# Design review: a nanobody against a DUF4440 protein

The target was a DUF4440 domain-containing protein from Pseudomonadota, possibly a single domain of it. The site spanned a helix, neighbouring loops and several strands.

Target sequence: MTLQALQAAVADLNLRWDAAFNRGDAAALAALYDEQGAVLPAGGNAALGSAQIEALFAGAIDQGLHNHRIEQHAVIGDSEVATQRGRWSAQANGEGGLQTFSGHLTMVYRRQPDRSWRLITHIWN

Starting nanobody: EVQLVESGGGLVQPGGSLRLSCAASGFTFENYAMSWVRQAPGKGLEWVAVIYPFDDSTDYVDSVKGRFTISRDNAKKSLYLQMNSLRAEDTAVYYCARTLIGGSVRSGYFDVRGQGTLVTVSS

Structure prediction before any mutation:
Amino acid sequence: MTLQALQAAVADLNLRWDAAFNRGDAAALAALYDEQGAVLPAGGNAALGSAQIEALFAGAIDQGLHNHRIEQHAVIGDSEVATQRGRWSAQANGEGGLQTFSGHLTMVYRRQPDRSWRLITHIWN
Amino acid sequence: EVQLVESGGGLVQPGGSLRLSCAASGFTFENYAMSWVRQAPGKGLEWVAVIYPFDDSTDYVDSVKGRFTISRDNAKKSLYLQMNSLRAEDTAVYYCARTLIGGSVRSGYFDVRGQGTLVTVSS
Repeated sequence: MTLQALQAAVADLNLRWDAAFNRGDAAALAALYDEQGAVLPAGGNAALGSAQIEALFAGAIDQGLHNHRIEQHAVIGDSEVATQRGRWSAQANGEGGLQTFSGHLTMVYRRQPDRSWRLITHIWN
Repeated sequence: EVQLVESGGGLVQPGGSLRLSCAASGFTFENYAMSWVRQAPGKGLEWVAVIYPFDDSTDYVDSVKGRFTISRDNAKKSLYLQMNSLRAEDTAVYYCARTLIGGSVRSGYFDVRGQGTLVTVSS
């Protein structure tokens, strides 16, 4: 697998992730993860497995987080395991108006038998 | 409608104990990180403690570590703060809050909805 192909695959996954979050579809978000996937939000707690991952992102959507964007900065890996380093941003309305939240992220993917990719680890600050 | 209703405050002598309660409704309580925050007279909000969803891991501001215990009961949609070895510096209005999911408690973003419960520690 070429680096360009890997970069394109991760970019497609980023677009799918943002689209699902921004339409409020927590089930579609959870489907991007392996059934034993892990999400490690800022603050040190973890969501383990599809049900907890769906619940975490449903809560974020319910709190009014919107306009989520992933900026892909670097991708490394091979045909079996890939990772990206990037940034994220999102917005919410607070008492002082529109607030923007942002940070760094790392996502790790594993290639599936059907040649698709699923997230196995996702952490951000 | 999201509601958070605090109770259990009162007047107590230094060294005493109180247990605060927060009744939550209008949202899926078990999916949220929940915090206690407090506001001392003439001061801004200070984060006190957080309990995270799923594994119920906790963290505390340094000044209350070893004295305060945060806990939750997801079946009852309730948040608690056990406060032991109380000091005059603990005097404040205490609020429960939903913590921003995915954010640090140090960000200062807390969803406070209730009137709070007053704790006065005085000899």

Numbering runs sequentially along each chain, not by an antibody scheme. All structures and effects came from comparing computed models, not from measurements.

## The helix and its neighbouring loops

Trial 1 made Tyr32→Lys/Pro53→Glu. In CDR1, Tyr32 had rested against target Gly59 and Gln63 and hydrogen-bonded to Asp62, while CDR2's Pro53 grazed target Asn45. Prediction placed the pair below the baseline, then the starting design. No reliable pose emerged, though losing both an aromatic face and proline's rigidity may have hurt.

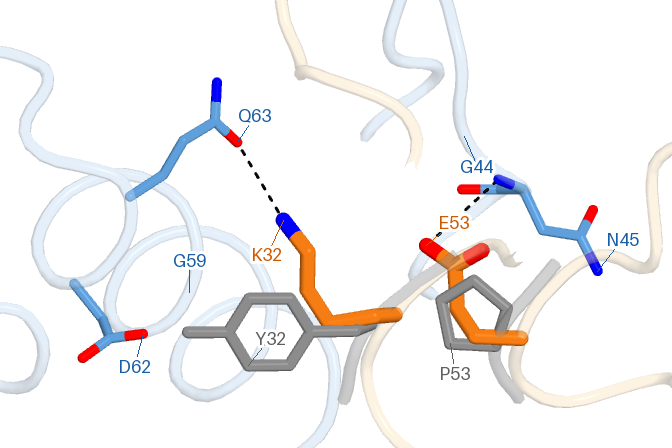
Tyr32→Lys/Pro53→Glu, with old side chains gray, new ones orange, and target Gly44, Asn45, Gly59, Asp62 and Gln63 blue. In every panel, a dashed line is a polar contact in that particular model; the text follows the consensus of the predictions, so the two can differ.

Trial 2 made Asn31→Tyr/Tyr52→Arg. Asn31 had touched target Ala55, and Tyr52 had lain against target Gly43 and Asn45, hydrogen-bonding to the Gly43 backbone. The variant was expected to hold the target more weakly. Its placement was uncertain, but flexible arginine may replace a flat ring poorly against this glycine-rich loop.

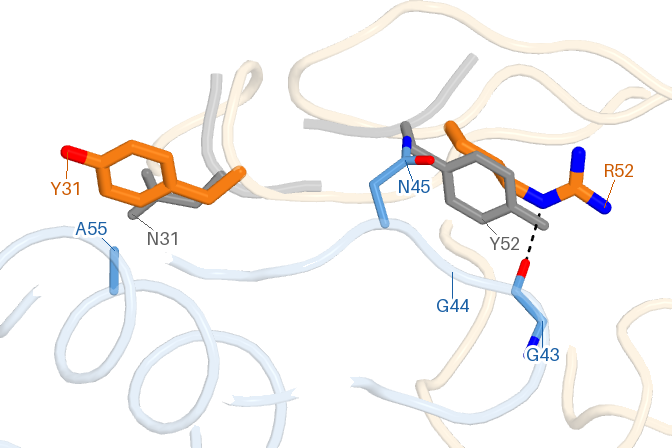
Asn31→Tyr/Tyr52→Arg beside target Gly43, Gly44, Asn45 and Ala55.

Trial 3, Tyr32→Lys/Tyr52→Thr, replaced the rings on target Gly59 and Gly43. It made for a worse predicted binder, without a dependable pose. Glycine leaves backbone exposed, and broad rings plausibly covered it better.

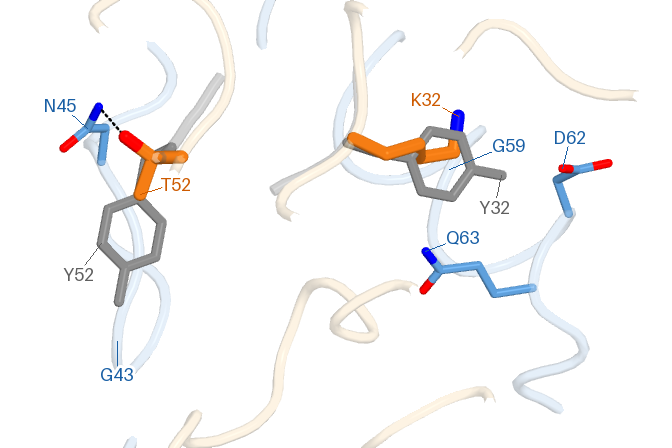
Tyr32→Lys/Tyr52→Thr beside target Gly43, Asn45, Gly59, Asp62 and Gln63.

Trial 4, Tyr52→Asp/Leu100→Asn, changed the tyrosine on target Gly43 and a CDR3 leucine touching target Leu65 and Phe101. As a binder, it likely ranked below the baseline. The contacts were unresolved, but small polar groups probably sacrificed nonpolar packing.

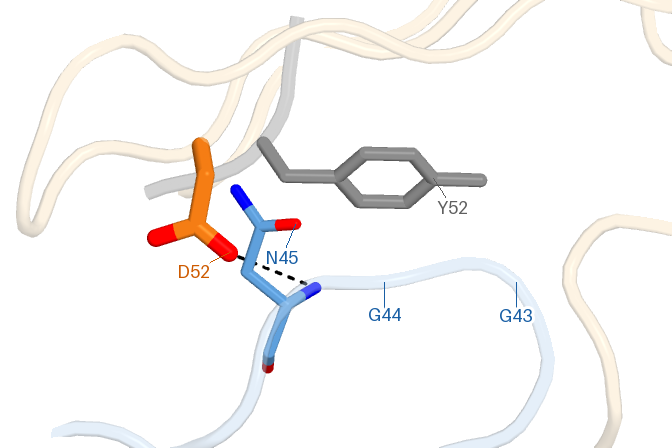
Tyr52→Asp beside target Gly43, Gly44 and Asn45.

Trial 5 made Asn31→Phe/Ile101→Leu. Asn31 had met target Ala55, while Ile101 sat on target Leu56, Gly59 and Ala60, its backbone hydrogen-bonded to Gln63. The pair was predicted to be detrimental to binding. Isoleucine's branching may matter, although no trustworthy pose was available to support this.

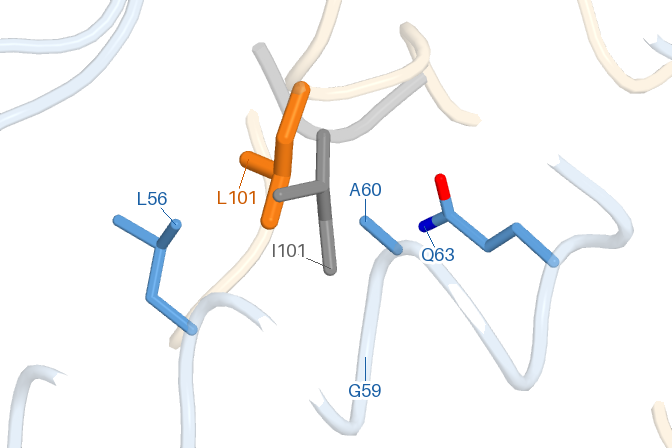
Ile101→Leu beside target Leu56, Gly59, Ala60 and Gln63.

Trial 6, Asn31→Asp/Leu100→Phe, put a charge at the contact with target Ala55 and a ring at the contact with target Leu65 and Phe101. The computed outcome was a less stable complex. With the pose unsettled, the cause remained unclear.

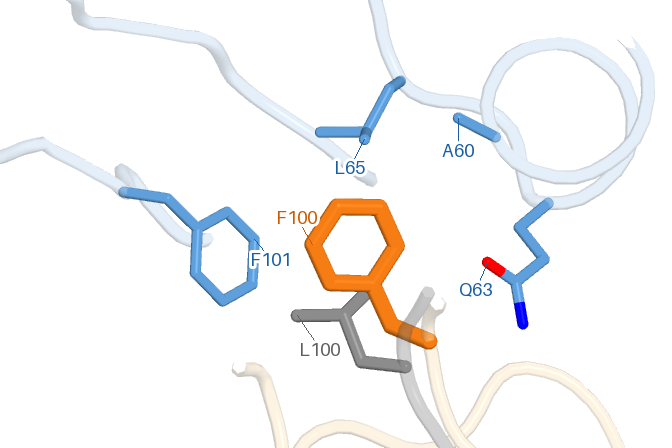
Leu100→Phe beside target Ala60, Gln63, Leu65 and Phe101.

Trial 7, Tyr32→Ile/Tyr52→Met, replaced the tyrosines that hydrogen-bonded to target Asp62 and Gly43. Prediction put it below the baseline, which remained the starting design. No convincing pose formed, and hydrophobicity alone seemed insufficient at one or both positions.

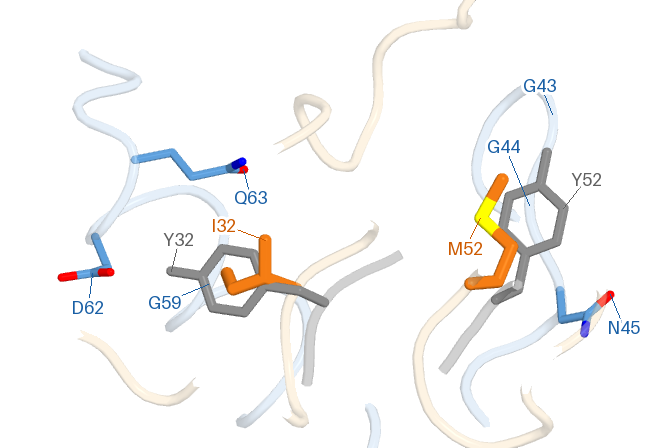
Tyr32→Ile/Tyr52→Met beside target Gly43, Asn45, Gly59, Asp62 and Gln63.

## CDR3 and the strands

Trial 8 made Leu100→Phe/Gly102→Met. Leu100 had contacted target Leu65 and Phe101, whereas Gly102 offered a backbone hydrogen bond to target Trp124. The variant was expected to hold the target far more tightly, and both changes entered the baseline.

Phe100 now met target Gln63, Ala92 and Phe101. Met102 kept the backbone bond and nestled against target Leu65, Trp88 and Trp124. In CDR2, Tyr52 gained contact with target Gly44, and Asp55 hydrogen-bonded to target Asn45. Filling a hydrophobic pocket that glycine left empty was a plausible explanation, although neither change was tested alone.

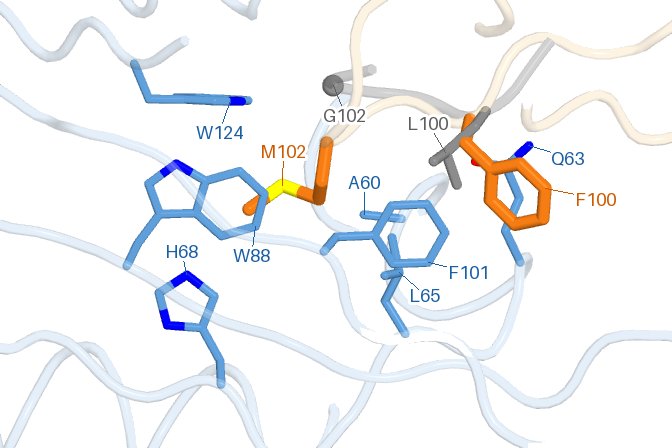
Leu100→Phe/Gly102→Met among target Gln63, Leu65, Trp88, Phe101 and Trp124.

## Around target Asp62 and Asn45

Trial 9 made Tyr32→Lys/Thr99→Gln. Tyr32 had engaged target Gly59, Asp62 and Gln63, and the Thr99 backbone had bonded to that same glutamine. The pair made for a far worse predicted binder. Yet Lys32 formed a salt bridge with target Asp62, and Gln99 kept the backbone bond, so the contacts did not explain the loss. Every variant carrying Lys32 had fared worse, suggesting that a charge pair could not replace the ring.

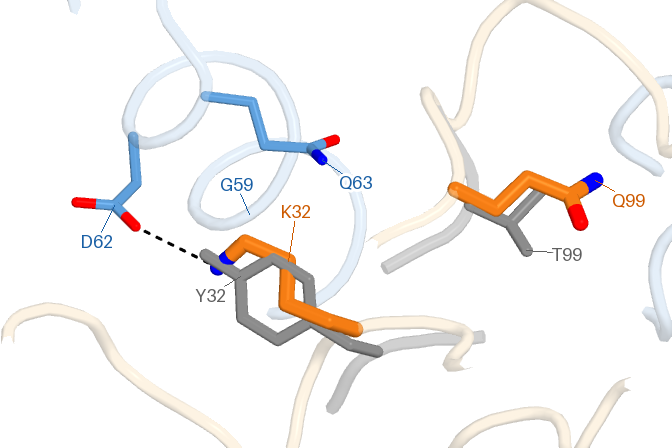
Tyr32→Lys/Thr99→Gln beside target Gly59, Asp62 and Gln63.

Trial 10 made Asp55→Tyr/Arg98→Thr. Asp55 had hydrogen-bonded to target Asn45, and CDR3's Arg98 had formed a salt bridge with target Asp62. The variant likely ranked below the baseline. Tyr55 reached target Leu48 and hydrogen-bonded to Gln52, Thr98 only brushed target Gln63, and binder Tyr32 left target Gly59. The new contacts apparently did not repay those lost.

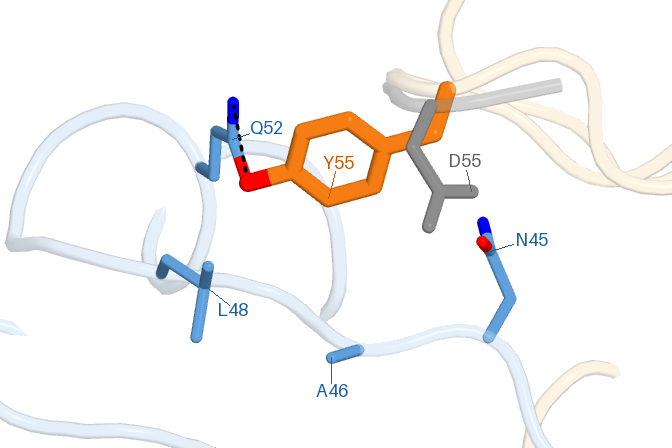
Asp55→Tyr beside target Asn45, Ala46, Leu48 and Gln52.

Trial 11, Asp55→Gly/Arg98→Trp, changed the same partners of target Asn45 and Asp62. It was predicted to impair binding. Trp98 leaned on target Gln63, but Gly55 scarcely reached target Asn45, which binder Tyr52 also released. Loosening this loop contact, losing the salt bridge, or both could have been responsible.

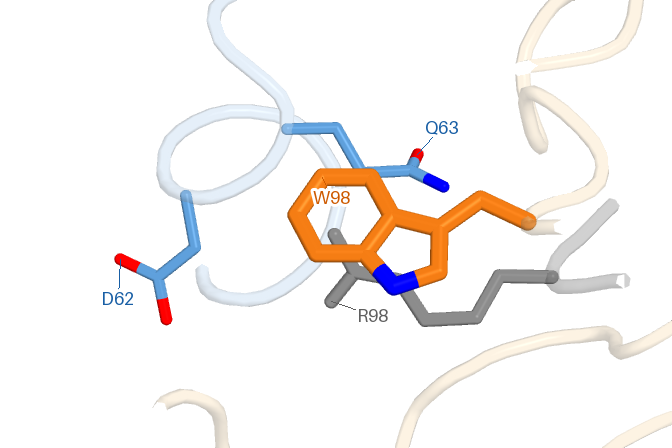
Arg98→Trp beside target Asp62 and Gln63.

Trial 12 made Phe54→Asn/Asp55→Phe in CDR2. Phe54 had covered target Ala47, Gln52 and Ala55, next to Asp55's bond with target Asn45. The modelled complex was destabilized, and the baseline stood. Asn54 took over that bond, but Phe55 found no lasting partner, and binder Tyr32 and Tyr52 lost their hydrogen bonds. Moving the ring along the loop probably took it off the surface it fitted.

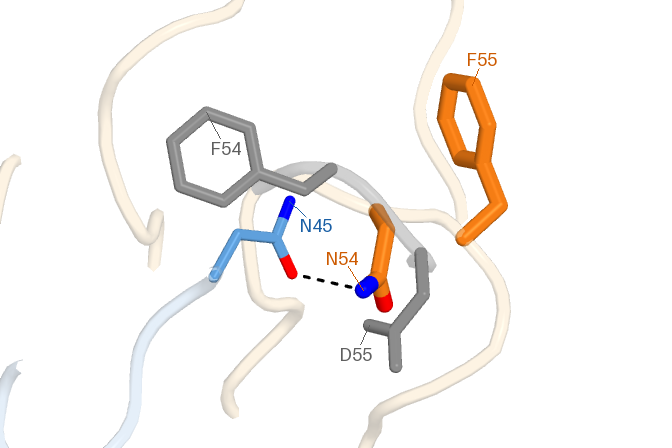
Phe54→Asn/Asp55→Phe beside target Asn45, with the old binder laid onto the new pose.

## The pocket and its surroundings

Trial 13 made Thr99→Pro/Met102→Phe. Thr99 had bonded through its backbone to target Gln63, and Met102 had lain against target Leu65, Trp88 and Trp124. Prediction placed the pair far above the baseline, and both changes were carried forward.

Pro99 kept the backbone bond. Phe102 was enclosed by target Phe21, Phe57, Ala60, Leu65, His68, Trp88, Ala90, Phe101 and Trp124. The ring probably filled this aromatic pocket more completely, while proline may have stiffened CDR3. Together they apparently outweighed the loss of hydrogen bonds to target Trp124 and Asp62.

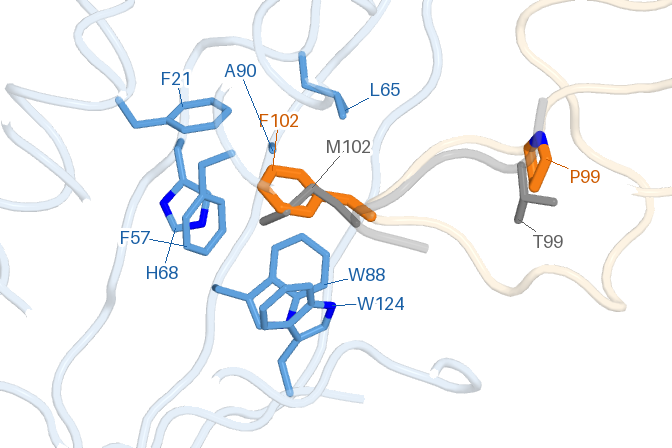
Thr99→Pro/Met102→Phe with target Phe21, Phe57, Leu65, His68, Trp88, Ala90 and Trp124.

Trial 14 made Ile101→His/Gly103→Glu. Ile101 had spanned target Leu56, Gly59, Ala60 and Gln63, while Gly103 skimmed target Ala42 and Phe101. A weaker hold on the target was expected, so neither change was kept. His101 preserved those contacts and added a hydrogen bond to the target's Leu56 backbone. Glu103 met target Phe101, which binder Phe102 no longer touched. Stripping water from polar groups against these nonpolar surfaces may have cost more than the added bonds returned.

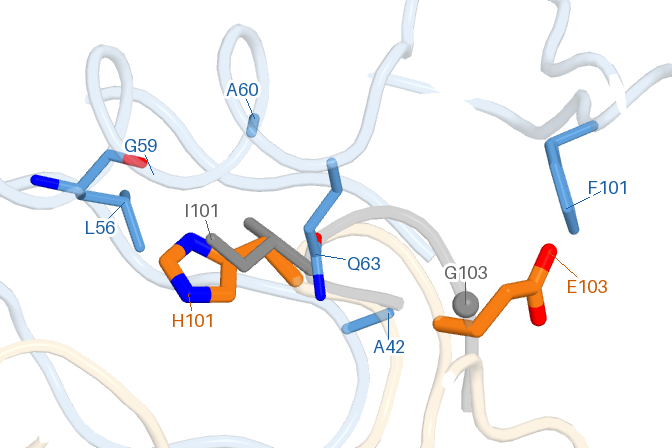
Ile101→His/Gly103→Glu beside target Ala42, Leu56, Gly59, Ala60, Gln63 and Phe101.

Trial 15 made Asn31→Tyr/Val105→Pro. In this baseline, Asn31 only grazed target Ala55, as CDR3's Val105 did target Gly43. The variant likely ranked above the baseline as a binder, and replaced it. Tyr31 and Pro105 settled against those respective residues, and binder framework Arg113 gained a salt bridge with target Glu95. Closer packing at the edges probably helped. Tyr31's presence here suggested that Arg52 had been the liability in trial 2, though the backgrounds differed.

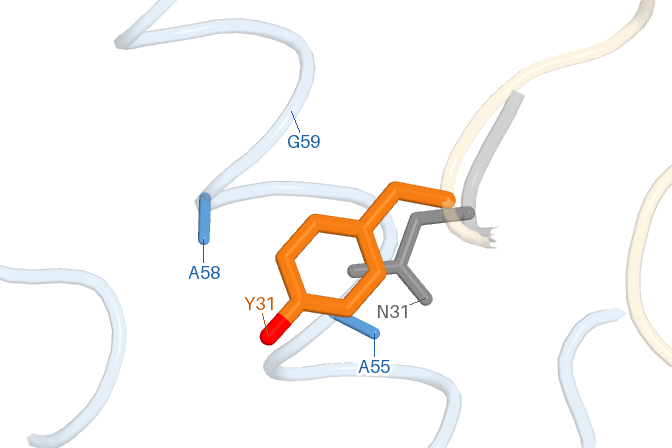
Asn31→Tyr beside target Ala55, Ala58 and Gly59.

## The whole interface

The best design came from trial 15 and carried Asn31→Tyr/Thr99→Pro/Leu100→Phe/Gly102→Phe/Val105→Pro. It was predicted to bind far better than the start, with a confidently modelled interface.

Final nanobody: EVQLVESGGGLVQPGGSLRLSCAASGFTFEYYAMSWVRQAPGKGLEWVAVIYPFDDSTDYVDSVKGRFTISRDNAKKSLYLQMNSLRAEDTAVYYCARPFIFGSPRSGYFDVRGQGTLVTVSS

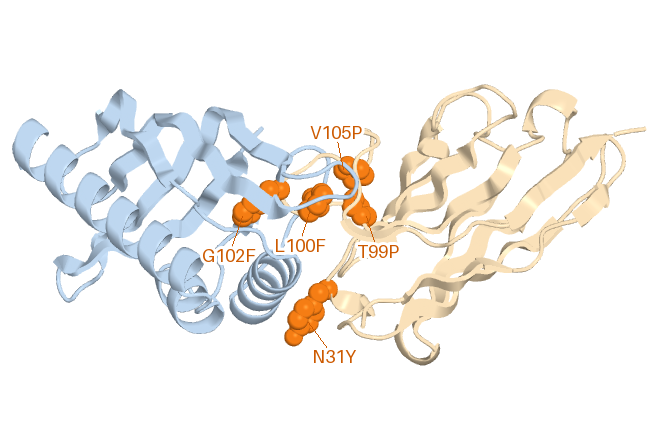
The final complex, with the target pale blue, the binder pale orange and side chains that differ from the start as orange spheres.

The predictions favored a hydrophobic CDR3. Both large gains included a bigger nonpolar side chain at binder position 102, with phenylalanine reaching most of the pocket. Around it, binder Phe100 covered the strands, Ile101 lay along the helix, and prolines at 99 and 105 may have steadied the loop. Elsewhere, the favored binder had aromatic rings at 31, 32, 52 and 54, and a small hydrogen-bonding residue at 55 facing target Asn45.

The models disfavored variants that removed the binder's rings at 32, 52 or 54, put polar groups at 100, 101 or 103, or replaced Asp55 and Arg98 together. Because changes always came in pairs, these preferences remain inferences, but close nonpolar fit generally fared better than an added hydrogen bond or salt bridge.